# Mutating an antibody Fv against a Desulfurococcaceae CRM domain protein

The starting design was an antibody Fv modelled against a CRM domain-containing protein from Desulfurococcaceae. All structures were computed, and every shift in binding is a prediction, not a measurement.

Target: MRKKERKVGEVLSEPARVRLGKNGINENVLNEIKRHLDEEKIIKVKVLKSLIKMGYEVNQVAEEVASALNAEIIDVRGHTFTLRSKPKRS

Starting Fv: VH: QVQLQQWGAGLLKPSETLSLTCGVYGESVRRSLRSWVRQPPGKRLEWIGEINLKGSPTYHPSLKSRVTISLDMSKNQFSLNLTSVTAADTAVYFCARSSLFIGFALDPWGQGTLVTVSS VL: DIQMTQSPSFVSASVGDRVTITCRASQGIPNNLAWYQQKPGKAPKLVIYAASKLASGVPSRFSGSGSGTEFTLTISSLQPEDFATYYCQHFDGKYSFGQGTKLEIK

In silico complex, binder last:
């Protein structure tokens, strides 16, 4: 069942769906992000202060998550980033 | 592929300072957390401490008063100093990388350095 | 602090056997648990991370499972190169290692 694509403005005004913190990123976290991308095409992710204090930069984390999931970064602001599913070529 | 290679003196007298260096190849030393772990002969792995991407360390409480972990970004290295060594500090010492994307598991490890504290 | 306790401490097994090693945490933890293989004179090698994810280059006969306070490492068909000591490890801002399980040939 394919869900209707959400508007970018709607997603950007809501709280992040997934939070990245002191436990790191693992298969469960990546699968949760992928599930939202598959179902809703867009997801906002928050990088918690525990990671910022370690020296992680939000844009760097966003690039690595996007690469791992083959997704597009459409917004980076504050301690959040927003990903969108890439269009399928075929 | 990230690789770690470590070096330093392996034979010390009591009261000397242990000093080991780990070179990081294939990424910037600031890309991941960096840890030191030791293993006394025949015993379990014992975490010593780590240094984060900003150069701020966290140490095991039992060693905190004697240990210093540092980054050298110009050489892409990190180091371990342990002061006032005794026979109880005899162990194989390993450097290791902790990555966000493997849940902070340790991979890769350096090759290990046997440090023996003798009289 | 979270204590990691492995059982058994020692396994004697034959090539081809199925072996299961258990790691128990003193309280519930996220599934950011790792397993390492260590041979004498060598550095530990990551086998499993995130409780169940196979590390790069590790044969598929290795698997991990579990959640909460109990985690397992399973080798489905033991090979000669699998005889080693195995350690579990948890990270919560500090690293905690189990005491190890030595796997020896029968």
């Amino acid at each position: 069942m394919r869900k209707k694509e959400r508007k970018v403005g709607e997603v950007l005004s809501e709280p992040a769906r997934v939070r990245l913190g002191k436990n790191g990123i693992n298969e469960n976290v990546l699968n949760e992000i992928k599930r939202h991308l598959d179902e809703e095409k867009i997801i906002k992710v928050k990088v918690l202060k525990s990671l910022i204090k370690m020296g992680y930069e939000v844009n760097q984390v966003a690039e690595e998550v996007a690469s791992a999931l083959n997704a597009e970064i459409i917004d980076v602001r504050g301690h959040t980033f927003t990903l969108r599913s890439k269009p399928k070529r075929s | 592929q990230v690789q770690l290679q470590q070096w330093g003196a392996g034979l010390l007298k009591p009261s000397e300072t242990l000093s080991l260096t780990c070179g990081v190849y294939g990424e910037s030393v600031r890309r991941s957390l960096r840890s030191w772990v030791r293993q006394p002969p025949g015993k379990r792995l014992e975490w010593i401490g780590e240094i984060n991407l900003k150069g701020s360390p966290t140490y095991h409480p039992s060693l905190k008063s004697r240990v210093t972990i540092s980054l050298d970004m110009s050489k892409n290295q990190f180091s371990l100093n342990l002061t006032s060594v005794t026979a109880a500090d005899t162990a194989v010492y390993f450097c290791a990388r902790s990555s966000l994307f493997i849940g902070f598991a340790l991979d890769p490890w350096g090759q290990g350095t046997l440090v023996t504290v003798s009289s | 602090d979270i204590q990691m306790t492995q059982s058994p401490s020692f396994v004697s097994a034959s090539v081809g056997d199925r072996v299961t090693i258990t790691c128990r945490a003193s309280q519930g933890i996220p599934n950011n648990l790792a397993w390492y293989q260590q041979k004498p004179g060598k550095a530990p090698k990551l086998v499993i991370y995130a409780a169940s994810k196979l590390a790069s280059g590790v044969p598929s006969r290795f698997s991990g499972s579990g959640s909460g306070t109990e985690f397992t490492l399973t080798i489905s068909s033991l090979q000669p190169e699998d005889f080693a000591t195995y350690y579990c490890q948890h990270f919560d801002g500090k690293y905690s290692f189990g005491q190890g399980t030595k796997l020896e040939i029968k």

Binder residues carry HC (heavy chain) or LC (light chain), and unprefixed residues are the target's. Numbering is sequential along each chain.

CDR-H3 lay along the target's Gly21 to Asn26 loop, with HC Leu100 and HC Gly103 hydrogen-bonded backbone to backbone with Ile25. HC Phe101 rested against Ile25, Glu64 and Val65, while HC Phe104 spanned Asn23, Gly24, Leu51, Met54 and Tyr56. CDR-H2 covered Met54 to Tyr56, HC Arg31 formed a salt bridge with Glu64, and the light chain met Asn23 and Asn26.

## HC R31Y/G103V, LC N32Q

HC R31Y/G103V with LC N32Q was predicted to be severely damaging. No reliable pose emerged, so the cause is uncertain. Tyrosine cannot keep the Glu64 salt bridge, and valine may crowd the backbone pairing that glycine made with Ile25.

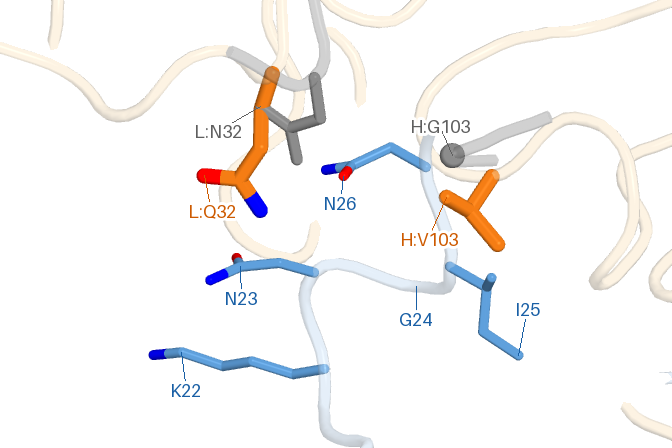
HC G103V and LC N32Q overlaid on the earlier pose near Lys22 to Asn26, with old side chains gray, new ones orange and target residues blue. In every panel, a dashed line is a polar contact in that particular model; the description keeps to bonds found in a majority of the models.

## HC S98E, LC F91Y

Predicted binding improved with HC S98E and LC F91Y, and this variant became the current lead. HC Glu98 grazed Tyr56 where serine had made no lasting contact, and LC Tyr91 brushed Lys22 as phenylalanine had. LC Pro30 came off Asn23. These contacts do not explain the gain.

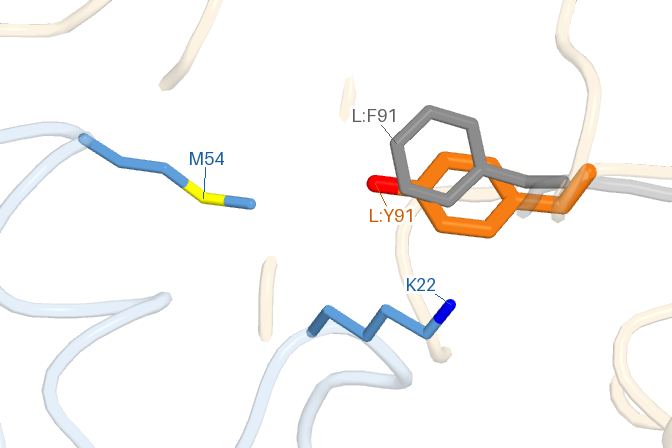
LC F91Y beside Lys22 and Met54.

## HC L33M/L53F/L100F

HC L33M/L53F/L100F was expected to reduce affinity sharply. The leucines, one in each heavy-chain CDR, had all leaned on Tyr56. Longer or bulkier replacements may overfill that shared space, but the variant could not be placed reliably.

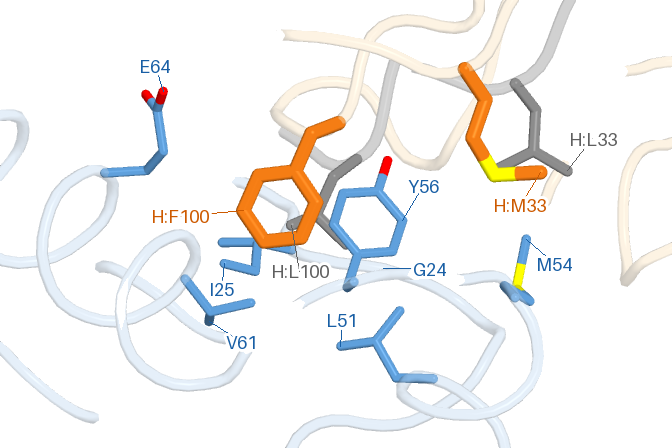
HC L100F and HC L33M near Ile25, Leu51, Met54 and Tyr56.

## HC L100T, LC Y49F

HC L100T with LC Y49F was predicted to impair binding greatly. Threonine kept the Ile25 backbone bond and added another hydrogen bond there, but lost leucine's packing against Gly24 and Leu51, plausibly a poor trade on a nonpolar patch. In the framework, LC Phe49 gave up a faint Glu27 contact.

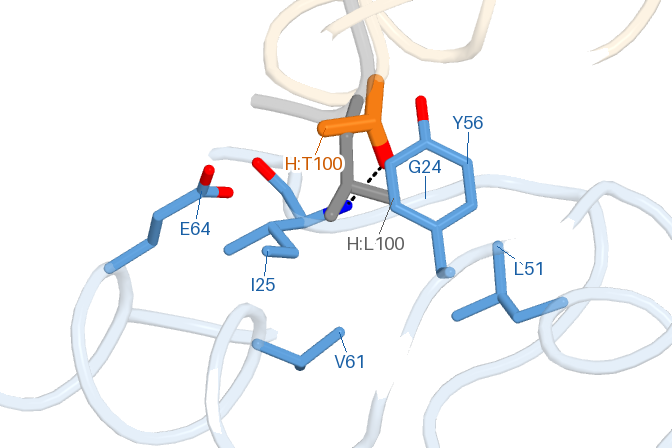
HC L100T among Gly24, Ile25, Leu51 and Tyr56.

## HC F104M, LC K94L

With HC F104M and LC K94L, predicted binding was strongly reduced. The ring had linked Lys22, Asn23 and Gly24 with Leu51, Met54 and Tyr56, whereas flexible methionine only skimmed the first group. LC position 94 made no stable contact either way, making the lost ring the likelier cause.

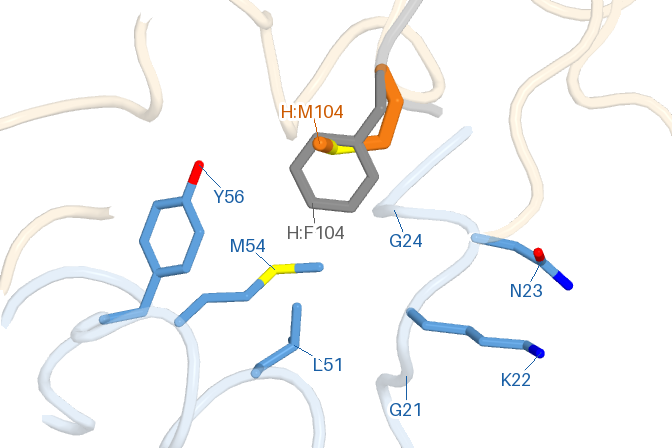
HC F104M with Gly21 to Gly24, Leu51, Met54 and Tyr56.

## HC F104G, LC Y49L

HC F104G plus LC Y49L was predicted to be very damaging. Neither new residue held the target, and HC Gly103 lost its bond to Ile25. Glycine probably left a cavity and loosened CDR-H3.

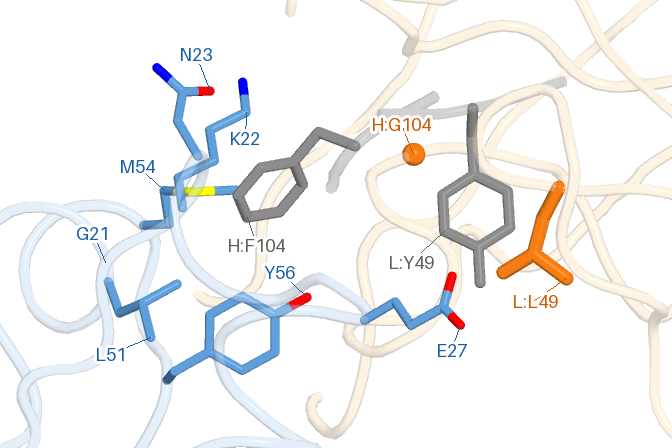
HC F104G and LC Y49L with Lys22, Glu27, Met54 and Tyr56.

## HC I102V/F104M

HC I102V/F104M reduced predicted binding. Valine grazed Ile25 just as isoleucine had. Methionine this time settled against Met54 and Tyr56 alone, again suggesting that it cannot cover both sides of the ring's site.

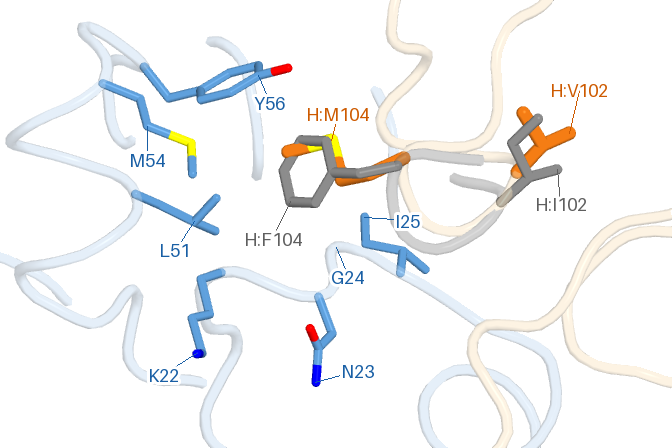
HC I102V/F104M near Gly24, Ile25, Met54 and Tyr56.

## HC N52P/F104S, LC A50R

Expected affinity fell steeply for HC N52P/F104S with LC A50R. The mutations removed the aromatic ring and an asparagine bonded to the backbone of target Lys53, and put a long, charged side chain near Asn26. Without a trustworthy pose, all remain suspects.

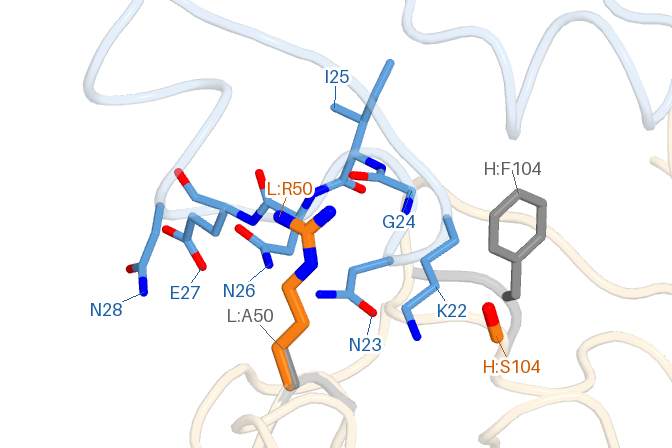
HC F104S and LC A50R overlaid on the earlier pose along Lys22 to Asn28.

## HC I102N/F104N

HC I102N/F104N was predicted to impair binding. HC Asn104 exchanged the ring's broad packing for a hydrogen bond to the Lys22 backbone, and HC Asn102 left Ile25. HC Gly103 also lost its backbone bond. The new polar contact apparently could not repay the lost nonpolar surface.

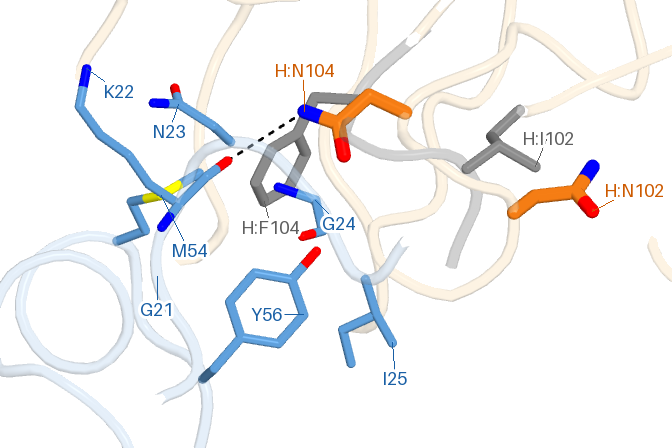
HC I102N/F104N with Gly21 to Ile25, Met54 and Tyr56.

## HC L53P/G103P

HC L53P/G103P greatly reduced predicted binding. Both prolines touched the target, but the backbone bonds to Met54 and Ile25 disappeared. Proline lacks an amide hydrogen and restricts loop shape, which likely suits neither site.

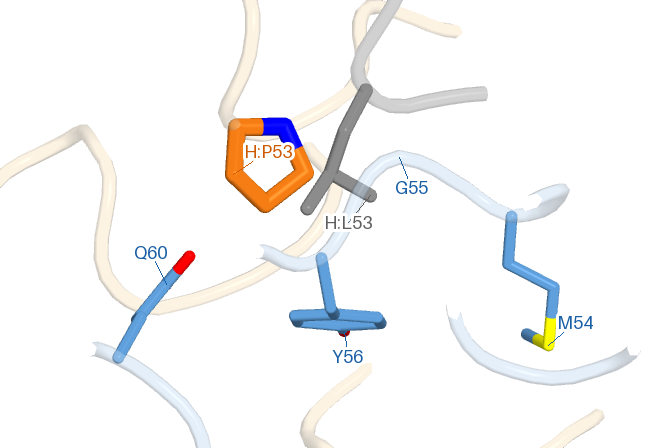
HC L53P beside Met54, Gly55, Tyr56 and Gln60.

## HC E98A, LC K53N

HC E98A with LC K53N was predicted to be advantageous, giving a new current lead. In CDR-L2, LC Lys53 had made a salt bridge with Glu27 and a hydrogen bond to Asn28, while asparagine merely brushed Asn26 and Glu27. HC Ala98 still grazed Tyr56. The contacts leave the gain unexplained, although the salt bridge was evidently dispensable.

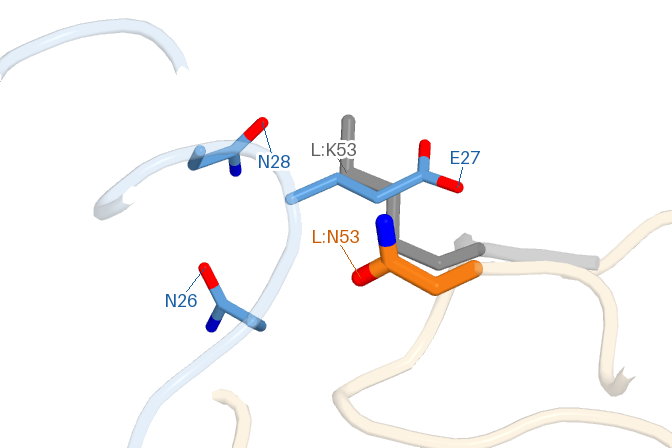
LC K53N beside Asn26, Glu27 and Asn28.

## HC A98E/I102T, LC N53F

HC A98E/I102T with LC N53F was expected to enhance affinity and took over as the current lead. LC Phe53 lay against Asn26 and Asn28, plausibly because a flat ring packs well on amide groups. The restored HC Glu98 and new HC Thr102 kept only marginal contacts, while HC Arg31 gained Gln60 and a Glu63 salt bridge. No mutation can take sole credit.

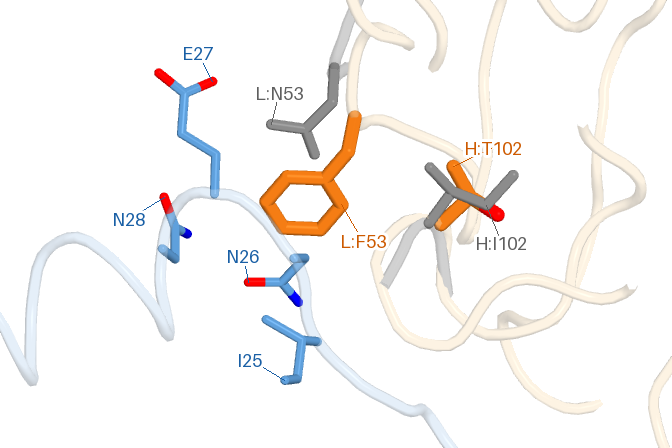
LC N53F and HC I102T along Ile25 to Asn28.

## HC G103K, LC D92S

HC G103K with LC D92S was predicted to impair binding severely. Glycine had sat close along Asn23 to Ile25, but lysine engaged only Asn23, and the neighbouring CDR-H3 phenylalanines lost Ala68 and Lys22. There may be too little room for a side chain here. LC Ser92 also dropped aspartate's slight contact with Lys22.

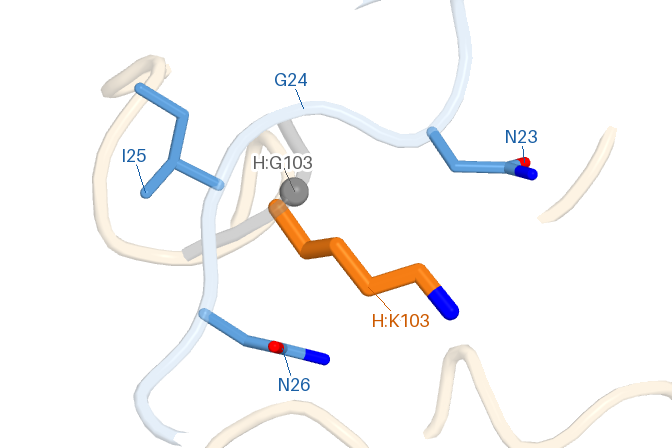
HC G103K facing Asn23 to Asn26.

## HC K54Y, LC F53N

Predicted binding was much reduced by HC K54Y with LC F53N. Tyrosine kept lysine's Gly55 contact, adding Met54 and a hydrogen bond to the Ile52 backbone. However, LC Asn53 surrendered the packing on Asn26 and Asn28, and HC Phe101 lost Val65. Those losses may have outweighed the additions.

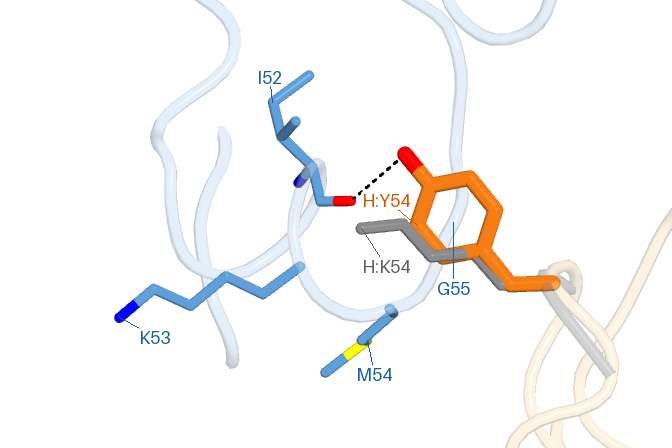
HC K54Y beside target Ile52 to Gly55.

## HC T102N/F104S, LC F53K

HC T102N/F104S with LC F53K was predicted to be highly damaging. None of the new residues kept a lasting contact, and LC Tyr49 came off Asn26. Replacing both rings with polar side chains probably stripped away too much packing.

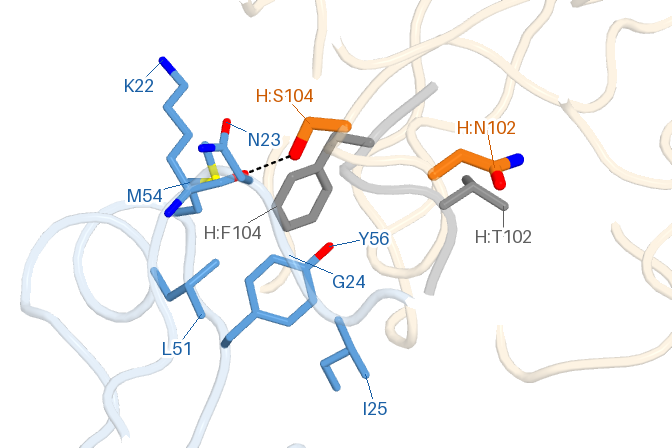
HC T102N/F104S with Lys22 to Ile25, Leu51, Met54 and Tyr56.

## HC F104M, LC F53N

HC F104M with LC F53N was expected to reduce affinity. Methionine retained only Gly24 and Tyr56, asparagine just skimmed Asn26 to Asn28, and HC Arg31 lost Glu63. Both replacements seemed to cover only part of what the rings had.

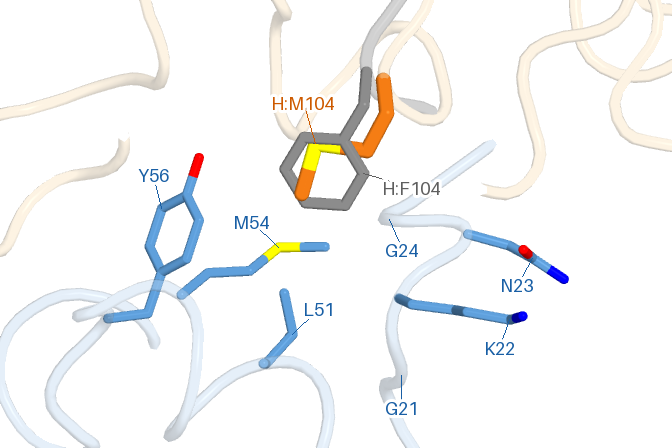
HC F104M near Gly24, Leu51, Met54 and Tyr56.

## HC L53W/L100V/F104I

HC L53W/L100V/F104I lowered predicted binding sharply. The Fv adopted a different pose, with HC Trp53 on Asn59 and Glu63, HC Val100 reaching Gln60, Val61 and Glu64, and HC Ile104 on Gly55 and Tyr56. The leucines' backbone bonds to Met54 and Ile25 were gone. All the replacements were hydrophobic, suggesting that shape matters too.

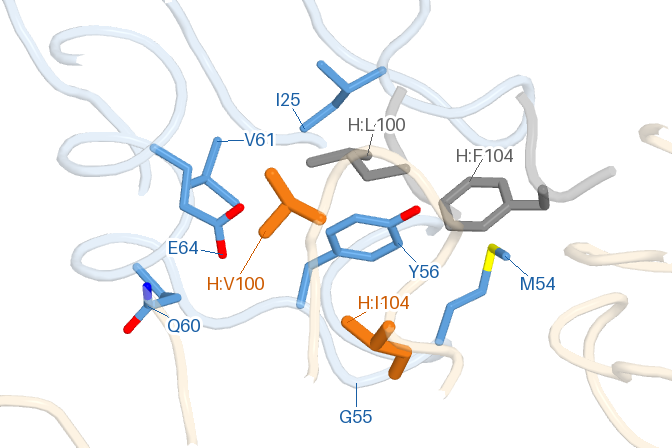
HC L100V/F104I with Ile25, Gly55, Tyr56, Val61 and Glu64.

## HC S98E/I102T, LC K53F/F91Y

The best design overall came from the HC A98E/I102T, LC N53F variant. It differed from the start by HC S98E/I102T and LC K53F/F91Y, and had greatly improved predicted binding and a confidently modelled interface.

Final Fv: VH: QVQLQQWGAGLLKPSETLSLTCGVYGESVRRSLRSWVRQPPGKRLEWIGEINLKGSPTYHPSLKSRVTISLDMSKNQFSLNLTSVTAADTAVYFCARESLFTGFALDPWGQGTLVTVSS VL: DIQMTQSPSFVSASVGDRVTITCRASQGIPNNLAWYQQKPGKAPKLVIYAASFLASGVPSRFSGSGSGTEFTLTISSLQPEDFATYYCQHYDGKYSFGQGTKLEIK

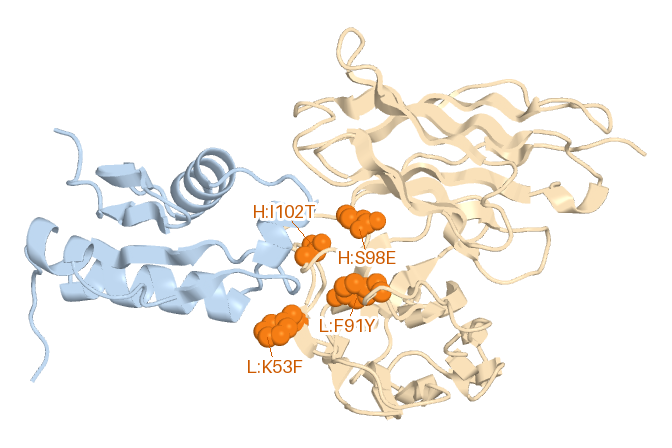
The final complex, with the target pale blue, the binder pale orange and side chains that differ from the start as orange spheres.

## What this target wants

The predictions favor a closely fitted hydrophobic CDR-H3: HC Leu100 on Ile25, Leu51 and Tyr56, HC Phe101 against the Glu64 to Ala68 helix, and HC Phe104 bridging the Lys22 loop to Met54 and Tyr56. Every variant replacing HC Leu100 or HC Phe104 fared worse, though always alongside other mutations. HC Phe101 was never varied.

Around that core, they favor a small HC Gly103, HC Leu53 with its backbone bond to Met54, a positive HC Arg31 facing Glu63 and Glu64, and an aromatic LC Phe53 over Asn26 and Asn28. They argue against proline where backbones pair, extra bulk around Tyr56, and trading core packing for hydrogen bonds. The improved variants all changed the edges of the interface and kept its core residues.